# A nanobody against PilP, mutation by mutation

The target is the pilus assembly protein PilP from Rhodobacterales, possibly a single domain of it, and the binder is a 124-residue nanobody.

Target sequence: MTVESEPMTDETNPEVAATEAGKADLGETLLLGLIDAPDGPRAMLRFTDGDIETVAPGTYTREGEVVAIDETQVVIARGDGALVLKMPTG

Starting nanobody: QVKLEESGGGLVQAGGSLRLSCAASERISDPSYVAWFRQAPGAEREFVAVISLRGGTTYYADSVKGRFTISRDNAKVTVYLQMNNLKREDTAVYFCAVIPTDSPDPGTYVQFYWGQGTQVTVSS

Backbone model:
């Protein structure tokens, strides 16, 4: 596990790219990873505008409220239903 | 085609308790979640609690943590919501919902299967 700061800061900032031009037309929110944290499950989501957030059950997001995270999926309540996110295959 | 029937609602004094039941008209054959939502007059429907039918994992809205308990009967397809220490702000129609999660596709929007709702009224 190595985290190092490079002296040259080029190429580096997906955050900066994601926050500047607003050109993240991803079509749909994606589940990037499931995280087994000591105080409960977490999930990493990438939203349609390119923002990436780590969420827990109870987190409100632009897609709705996260109501469940298990080993394979995240359930986000929205309107009369839910967005069910699973790890992409392939 | 699955029909859900809620029961157990009614009038109760503040500080009292009620237990709601949600029974499915037929067996839910796939891994699913069952949730309770509520809607007060003039408000949007709000999440209350959810339980996984497979693993029994539960989650609660902050407003009800420590007072409400969601549970299931493993011998029947029935889910309960035990509501203790009820407050006036808990007055609402309570809806049971099944969240199907059997699609293989990542990023699927699913409609809930909804019950008709049961009224809970908390008086002083």
């Amino acid at each position: 596990m190595t985290v190092e700061s490079e002296p040259m800061t080029d190429e580096t900032n997906p955050e900066v790219a994601a926050t500047e031009a607003g050109k993240a037309d991803l079509g749909e929110t994606l589940l990037l990873g499931l995280i087994d944290a000591p105080d409960g499950p977490r999930a990493m989501l990438r939203f349609t505008d390119g923002d990436i957030e780590t969420v827990a059950p109870g987190t409100y997001t632009r897609e709705g409220e996260v109501v469940a995270i298990d080993e394979t999926q995240v359930v986000i309540a929205r309107g009369d239903g839910a967005l069910v996110l699973k790890m992409p295959t392939g | 085609q699955v029909k859900l029937e809620e029961s157990g609602g009614g009038l109760v004094q503040a500080g009292g308790s009620l237990r709601l039941s949600c029974a499915a008209s037929e067996r839910i054959s796939d891994p699913s979640y069952v949730a309770w939502f509520r809607q007060a007059p003039g408000a949007e429907r709000e999440f209350v609690a959810v339980i996984s039918l497979r693993g029994g994992t539960t989650y609660y809205a902050d407003s009800v943590k420590g007072r409400f308990t969601i549970s299931r009967d493993n011998a029947k397809v029935t889910v309960y919501l035990q509501m203790n220490n009820l407050k006036r702000e808990d007055t609402a129609v309570y809806f049971c919902a099944v969240i199907p999660t059997d699609s293989p596709d990542p990023g699927t929007y699913v409609q809930f299967y909804w019950g008709q709702g049961t009224q809970v009224t908390v008086s002083s």

Residues are numbered sequentially along each chain, without an antibody numbering scheme. All structures and effects on binding described here are computed predictions, not laboratory measurements.

The starting nanobody sits against the target's β-strands. Its CDR3 runs alongside target residues 80–86, with backbone hydrogen bonds from T108, V110 and F112 to target V84, A82 and D80. Binder F47, V50 and Y59 gather around target V67, while Y33 in CDR1 covers target A68 and V75 and hydrogen-bonds to D70. From the framework, R45 forms a salt bridge with target D80.

Each variant is compared with its parent, the best design up to that point.

## 1. V50F and Q111N

This variant ranks lower than the starting design. In CDR2, phenylalanine trades the valine's contact with target V67 for one with A68, and binder Y33 loses its own packing on A68. The ring may crowd this patch. Position 111 in CDR3 only grazes the target with either amide. The pair is dropped, with neither mutation's share established.

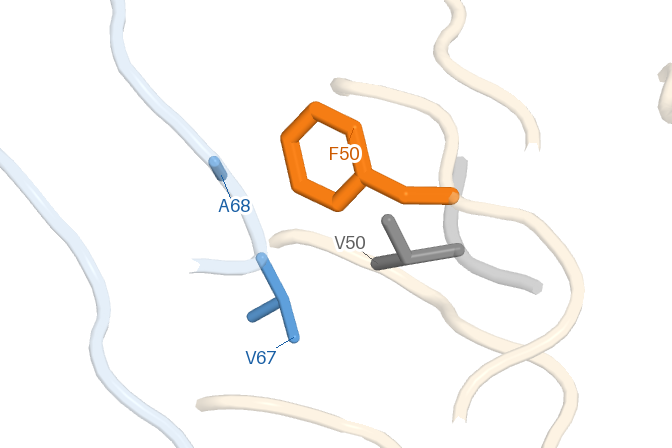
V50F beside target V67 and A68, with the old side chain gray, the new one orange and target residues blue. Only one of the repeated predictions is pictured each time, with dashes for its possible hydrogen bonds; the text counts only contacts that most of the models share.

## 2. T101I

Isoleucine at this CDR3 position lowers the rank. The threonine rests against target Q73 and V84 and makes a backbone hydrogen bond to K86, whereas isoleucine keeps only the Q73 contact. A larger, wholly nonpolar side chain seems to unseat this part of the loop.

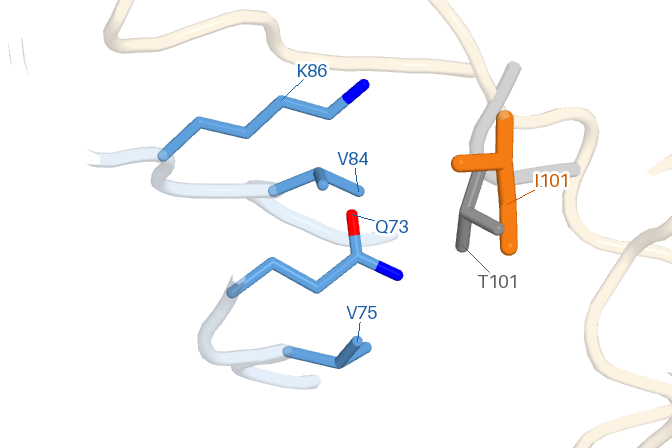
T101I with target Q73, V75, V84 and K86.

## 3. Y59H

With Y59H the design ranks far higher and becomes the parent. The CDR2 tyrosine hydrogen-bonds to the backbone of target P57 and G58. Histidine keeps the G58 bond and still lies against target P57 and V67, while binder T101 gains a hydrogen bond to target Q73. The shorter polar ring may let the nanobody settle better, though these modest changes do not fully explain so large a gain.

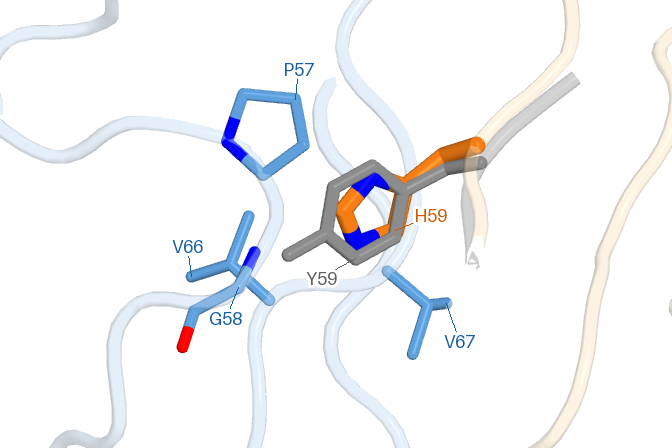
Y59H with target P57, G58, V66 and V67.

## 4. T101V and Y109W

Together these CDR3 mutations rank about level with the parent and are not kept. V101 still touches target V84 but loses the hydrogen bonds to Q73 and K86. Tryptophan at 109 gives up the tyrosine's bonds to the backbone of target R78 and G81, while its larger ring extends the packing to L83. Gains and losses may cancel.

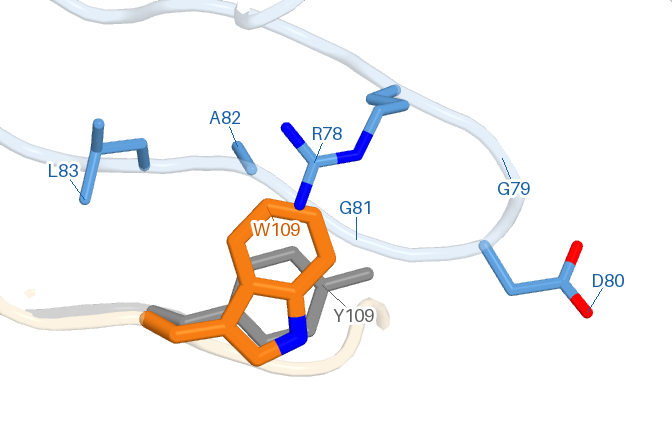
Y109W beside target R78 through L83.

## 5. V110F

The rank falls sharply with V110F. The CDR3 valine lies against target A82 and V84. Phenylalanine keeps the backbone bond to A82 but packs only on V84. Elsewhere, binder I99 loses contact with target V75, and P106 loses a backbone bond to target K86. The ring is probably too bulky to fit without shifting the loop.

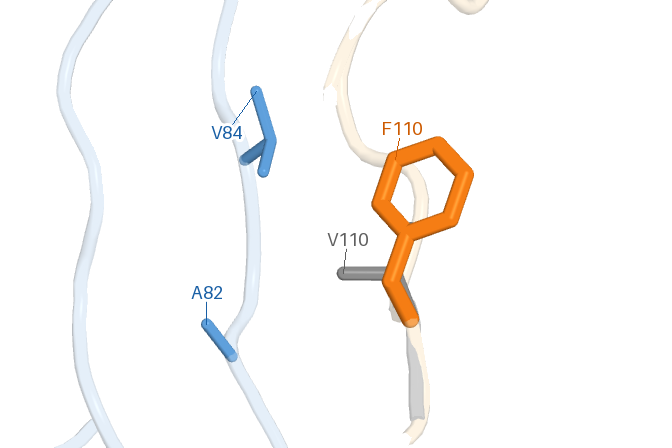
V110F with target A82 and V84.

## 6. F112Y

Adding a hydroxyl to this CDR3 ring ranks far lower. Tyrosine preserves the packing on target D80, G81 and A82 and even adds a hydrogen bond to the G81 backbone. However, binder R45 loses its salt bridge with target D80, F47 leaves target E65, and H59 loses its bond to target G58. Accommodating the hydroxyl appears to cost more across the interface than it earns locally.

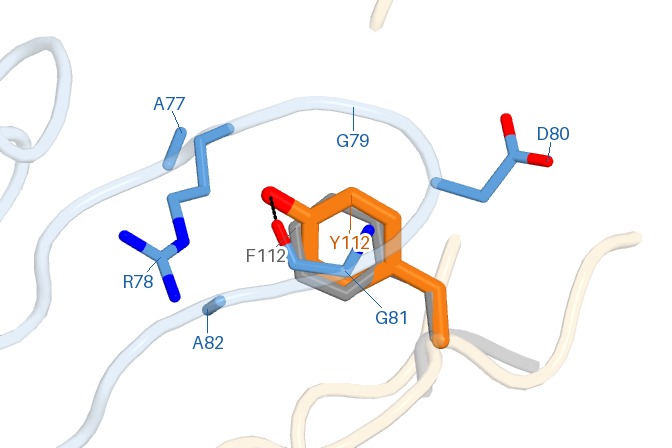
F112Y beside target A77 through A82.

## 7. G107Q

G107Q leaves the rank essentially unchanged, and the parent stays. Glycine at this CDR3 position scarcely meets the target. Glutamine reaches target E28, L83 and L85 and hydrogen-bonds to the T29 backbone, but binder Y109 and V110 lose packing on target R78 and V84, respectively. There is evidently room for a side chain, with no net benefit from this one.

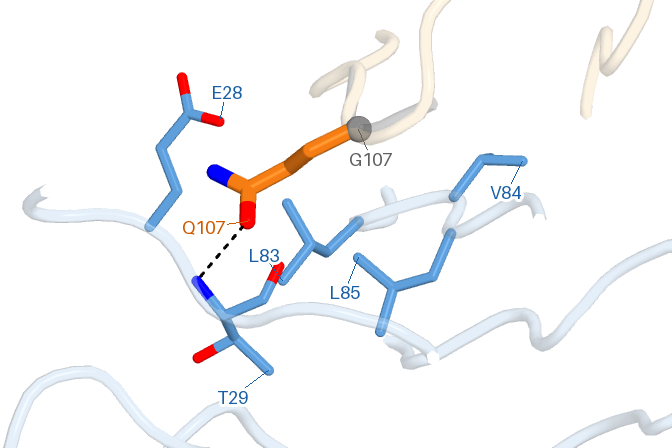
G107Q with target E28, T29 and L83 through L85.

## 8. T101V

On its own, T101V ranks lower. Valine has nearly the shape of threonine and still touches target V84, but it lacks the hydroxyl that bonds to Q73, and the backbone bond to K86 also disappears. This supports a polar role for T101. It also suggests that Y109W offset the loss in variant 4, which had the same parent.

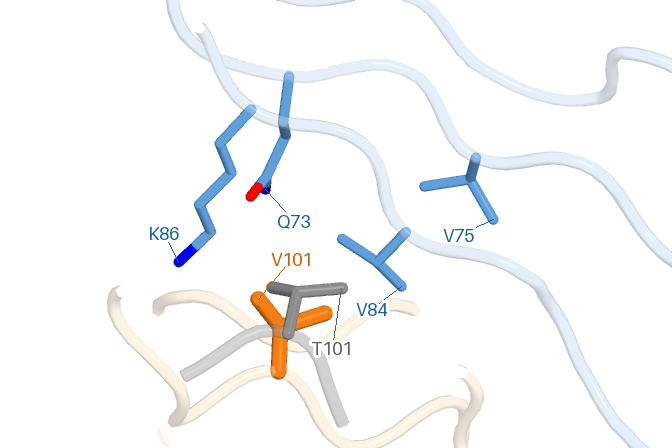
T101V with target Q73, V75, V84 and K86.

## 9. Y33R

Arginine in CDR1 puts the variant far below the parent. It forms a salt bridge with target D70 and a hydrogen bond to Q73, but the tyrosine's packing on A68 and V75 is gone. Binder H59 also loses its hold on target G58 and V67. A charge pair seems a poor substitute for a ring covering this nonpolar patch.

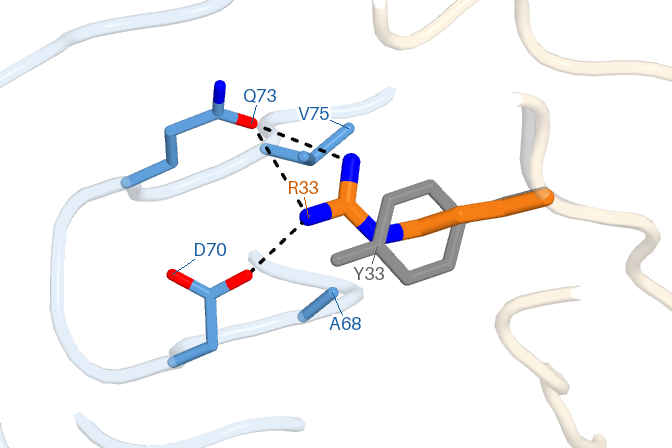
Y33R with target A68, D70, Q73 and V75, the old binder laid onto the new pose.

## 10. I99M

This variant also ranks far lower. Isoleucine at the base of CDR3 rests on target V75, and the longer methionine reaches V84 as well. Binder T101 meanwhile loses its packing on target Q73 and V84, and H59 loses its packing on target V67. Methionine may intrude on space that T101 otherwise uses.

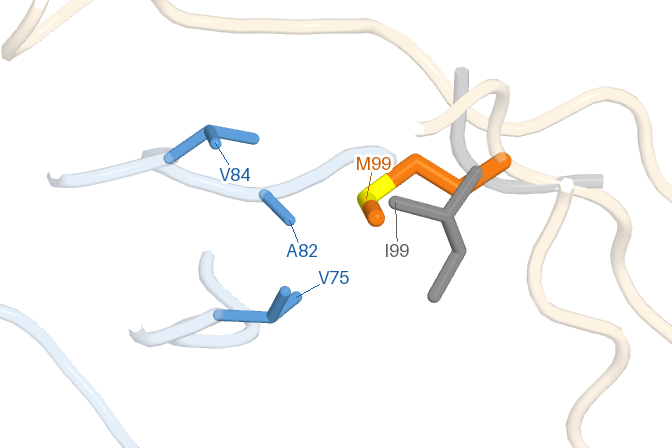
I99M with target V75, A82 and V84.

## 11. V50I and G107A

The pair ranks higher, and both mutations are carried forward. In the parent, V50 only brushes target V67, whereas isoleucine packs on both V67 and A68. Alanine at 107 adds a contact with target E28. Each mutation adds a single carbon and plausibly fills a small gap, but neither is tested alone, so the credit belongs to the pair.

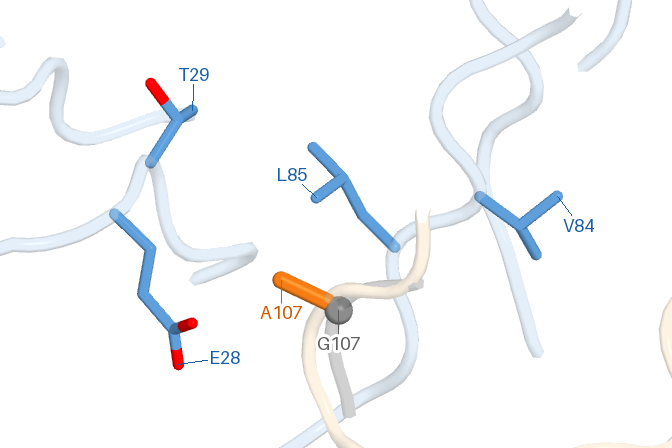
G107A with target E28, T29, V84 and L85.

## 12. T108V

T108V makes no appreciable difference to the rank and is set aside. Both residues pair with target V84 through the backbone. Unlike T101, this CDR3 threonine appears to have little need of its hydroxyl.

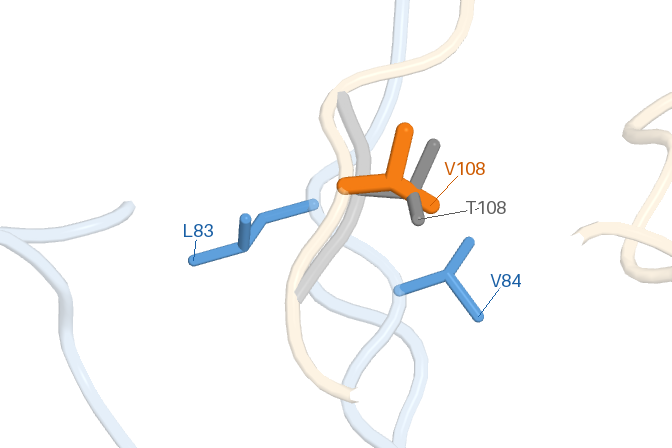
T108V with target L83 and V84.

## 13. R54K and Y109H

The rank holds about steady with these mutations, so the parent is retained. In CDR2, lysine loses the arginine's hydrogen bond to target T72 and finds no stable partner. Histidine at 109 exchanges the tyrosine's contacts around target R78, G81 and A82 for a hydrogen bond to E28 and packing on L83. Either both changes matter little or their effects balance.

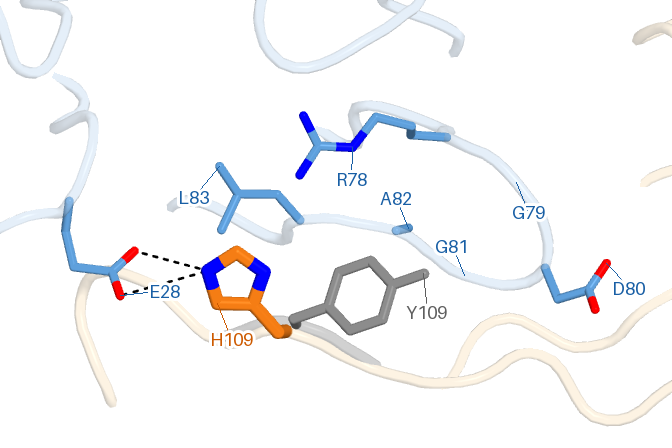
Y109H with target E28 and R78 through L83.

## 14. Q111N

Tested alone, Q111N ranks alongside the parent and is not adopted. Neither amide does more than skim target D80 and G81. Although the parent has since changed, this points toward V50F as the likelier liability in variant 1.

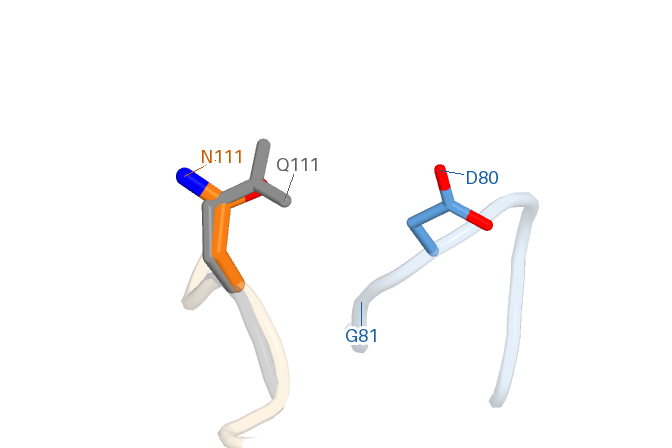
Q111N with target D80 and G81.

## 15. P106V

Replacing this CDR3 proline neither raises nor lowers the rank noticeably, and the parent stands. Valine preserves the backbone bond to target K86 and adds packing on P88. The proline ring seems unnecessary for holding the backbone in place here.

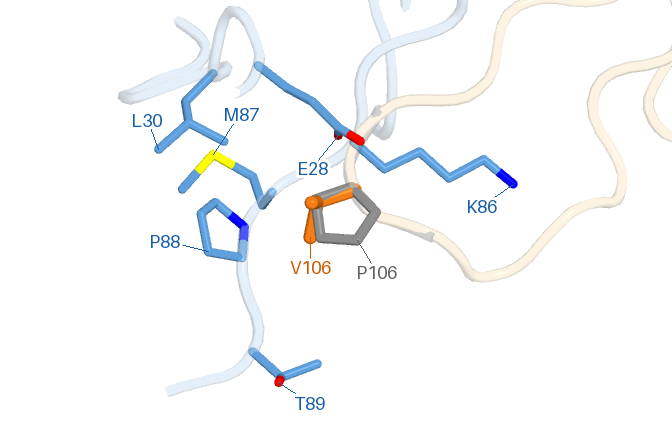
P106V with nearby target residues, including K86 and P88.

## 16. I50F and T101I

Combined, these mutations rank far lower. F50 again touches target A68 without packing on V67, and I101 loses the threonine's hydrogen bonds to target Q73 and K86 and its packing on V84. Binder H59 also loses its bond to target G58. The result agrees with variants 1 and 2, although the penalty cannot be divided between the positions.

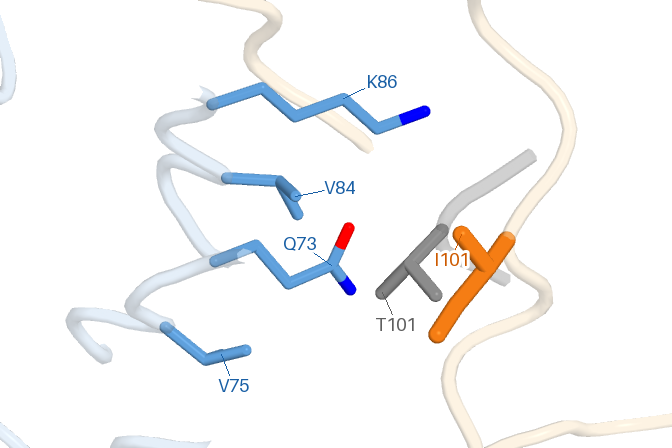
T101I with target Q73, V75, V84 and K86.

## 17. Y109R

Y109R ranks roughly even with the parent and is not kept. Arginine abandons the tyrosine's contacts with target R78, G81 and A82, forms salt bridges with E28 and E63, and lies against L83. It also brings a positive charge near target R78, which may offset the attraction. Position 109 appears able to use several different sets of partners.

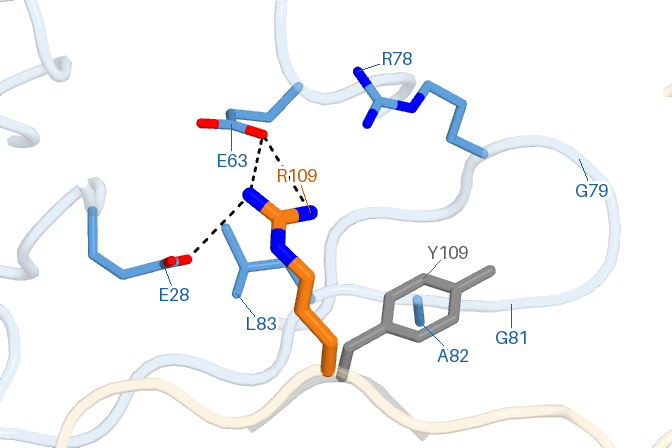
Y109R with nearby target residues, including E28, E63, R78 and L83.

## 18. P100V

Valine at this CDR3 position ranks higher, giving a new parent. The proline hardly touches target V84, and valine has no lasting target contact. Binder Y33 gains a hydrogen bond to target Q73, while I99, T101 and F112 each lose some packing. The contacts do not explain the gain. One possibility is that removing proline's backbone constraint lets the loop adopt a more favorable shape.

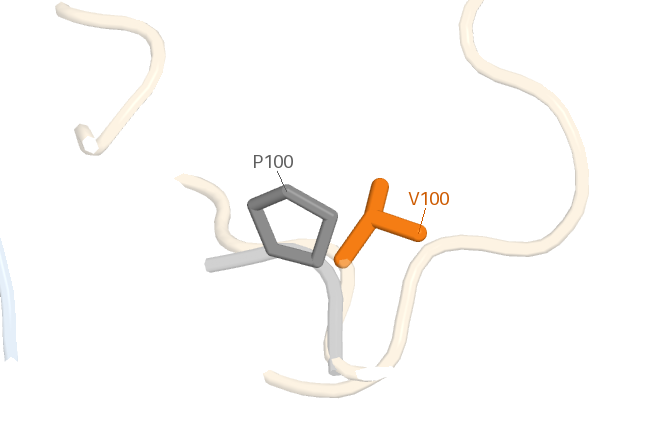
P100V, with no target residue close enough to be drawn.

## 19. T108A and F112H

This combination ranks lower and is dropped. A108 keeps the backbone bond to target V84. H112 packs on target D80, G81 and A82 and, like the tyrosine in variant 6, adds a hydrogen bond to the G81 backbone. The parallel casts suspicion on a polar ring at 112, but an effect of T108A cannot be excluded.

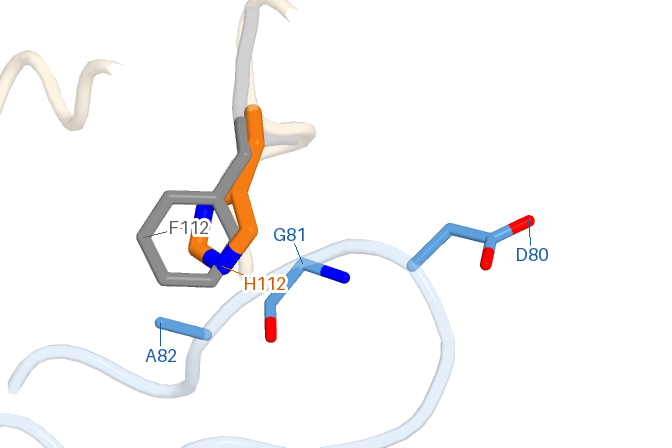
F112H with target D80, G81 and A82.

## The resulting design

The best design is variant 18, which carries V50I, Y59H, P100V and G107A. It ranks far higher than the start, and its interface is predicted with confidence.

Final nanobody: QVKLEESGGGLVQAGGSLRLSCAASERISDPSYVAWFRQAPGAEREFVAIISLRGGTTHYADSVKGRFTISRDNAKVTVYLQMNNLKREDTAVYFCAVIVTDSPDPATYVQFYWGQGTQVTVSS

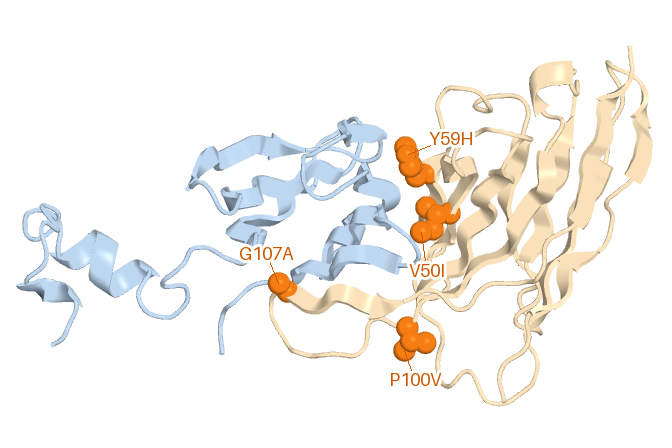
The final complex, with the target pale blue, the binder pale orange and side chains that differ from the start as orange spheres.

## What this target wants from a binder

The predictions favor a CDR3 that follows the target's strand edge, with binder positions 106, 108, 110 and 112 making backbone bonds to target K86, V84, A82 and D80. Binder R45 and W114 also hold target D80, and F37 and F47 cover target A77 and V67.

The favored side chains around this pairing are closely fitted: compact, branched hydrophobic residues at binder positions 99 and 110, a nonpolar ring at 112, and threonine at 101 for its hydroxyl near target Q73. Tyrosine at 33 both covers target A68 and V75 and bonds to D70. Histidine is preferred to tyrosine at 59, and valine to proline at 100. Isoleucine at 50 and alanine at 107 are favored as a pair. Binder positions 106, 108, 109 and 111 appear more tolerant.

The predictions disfavor extra bulk at 110 and probably a ring at 50, methionine at 99, nonpolar replacements at 101, arginine at 33 and a hydroxyl on the ring at 112. Several of these add a hydrogen bond or salt bridge yet rank far lower, so a new contact must be weighed against what it displaces elsewhere.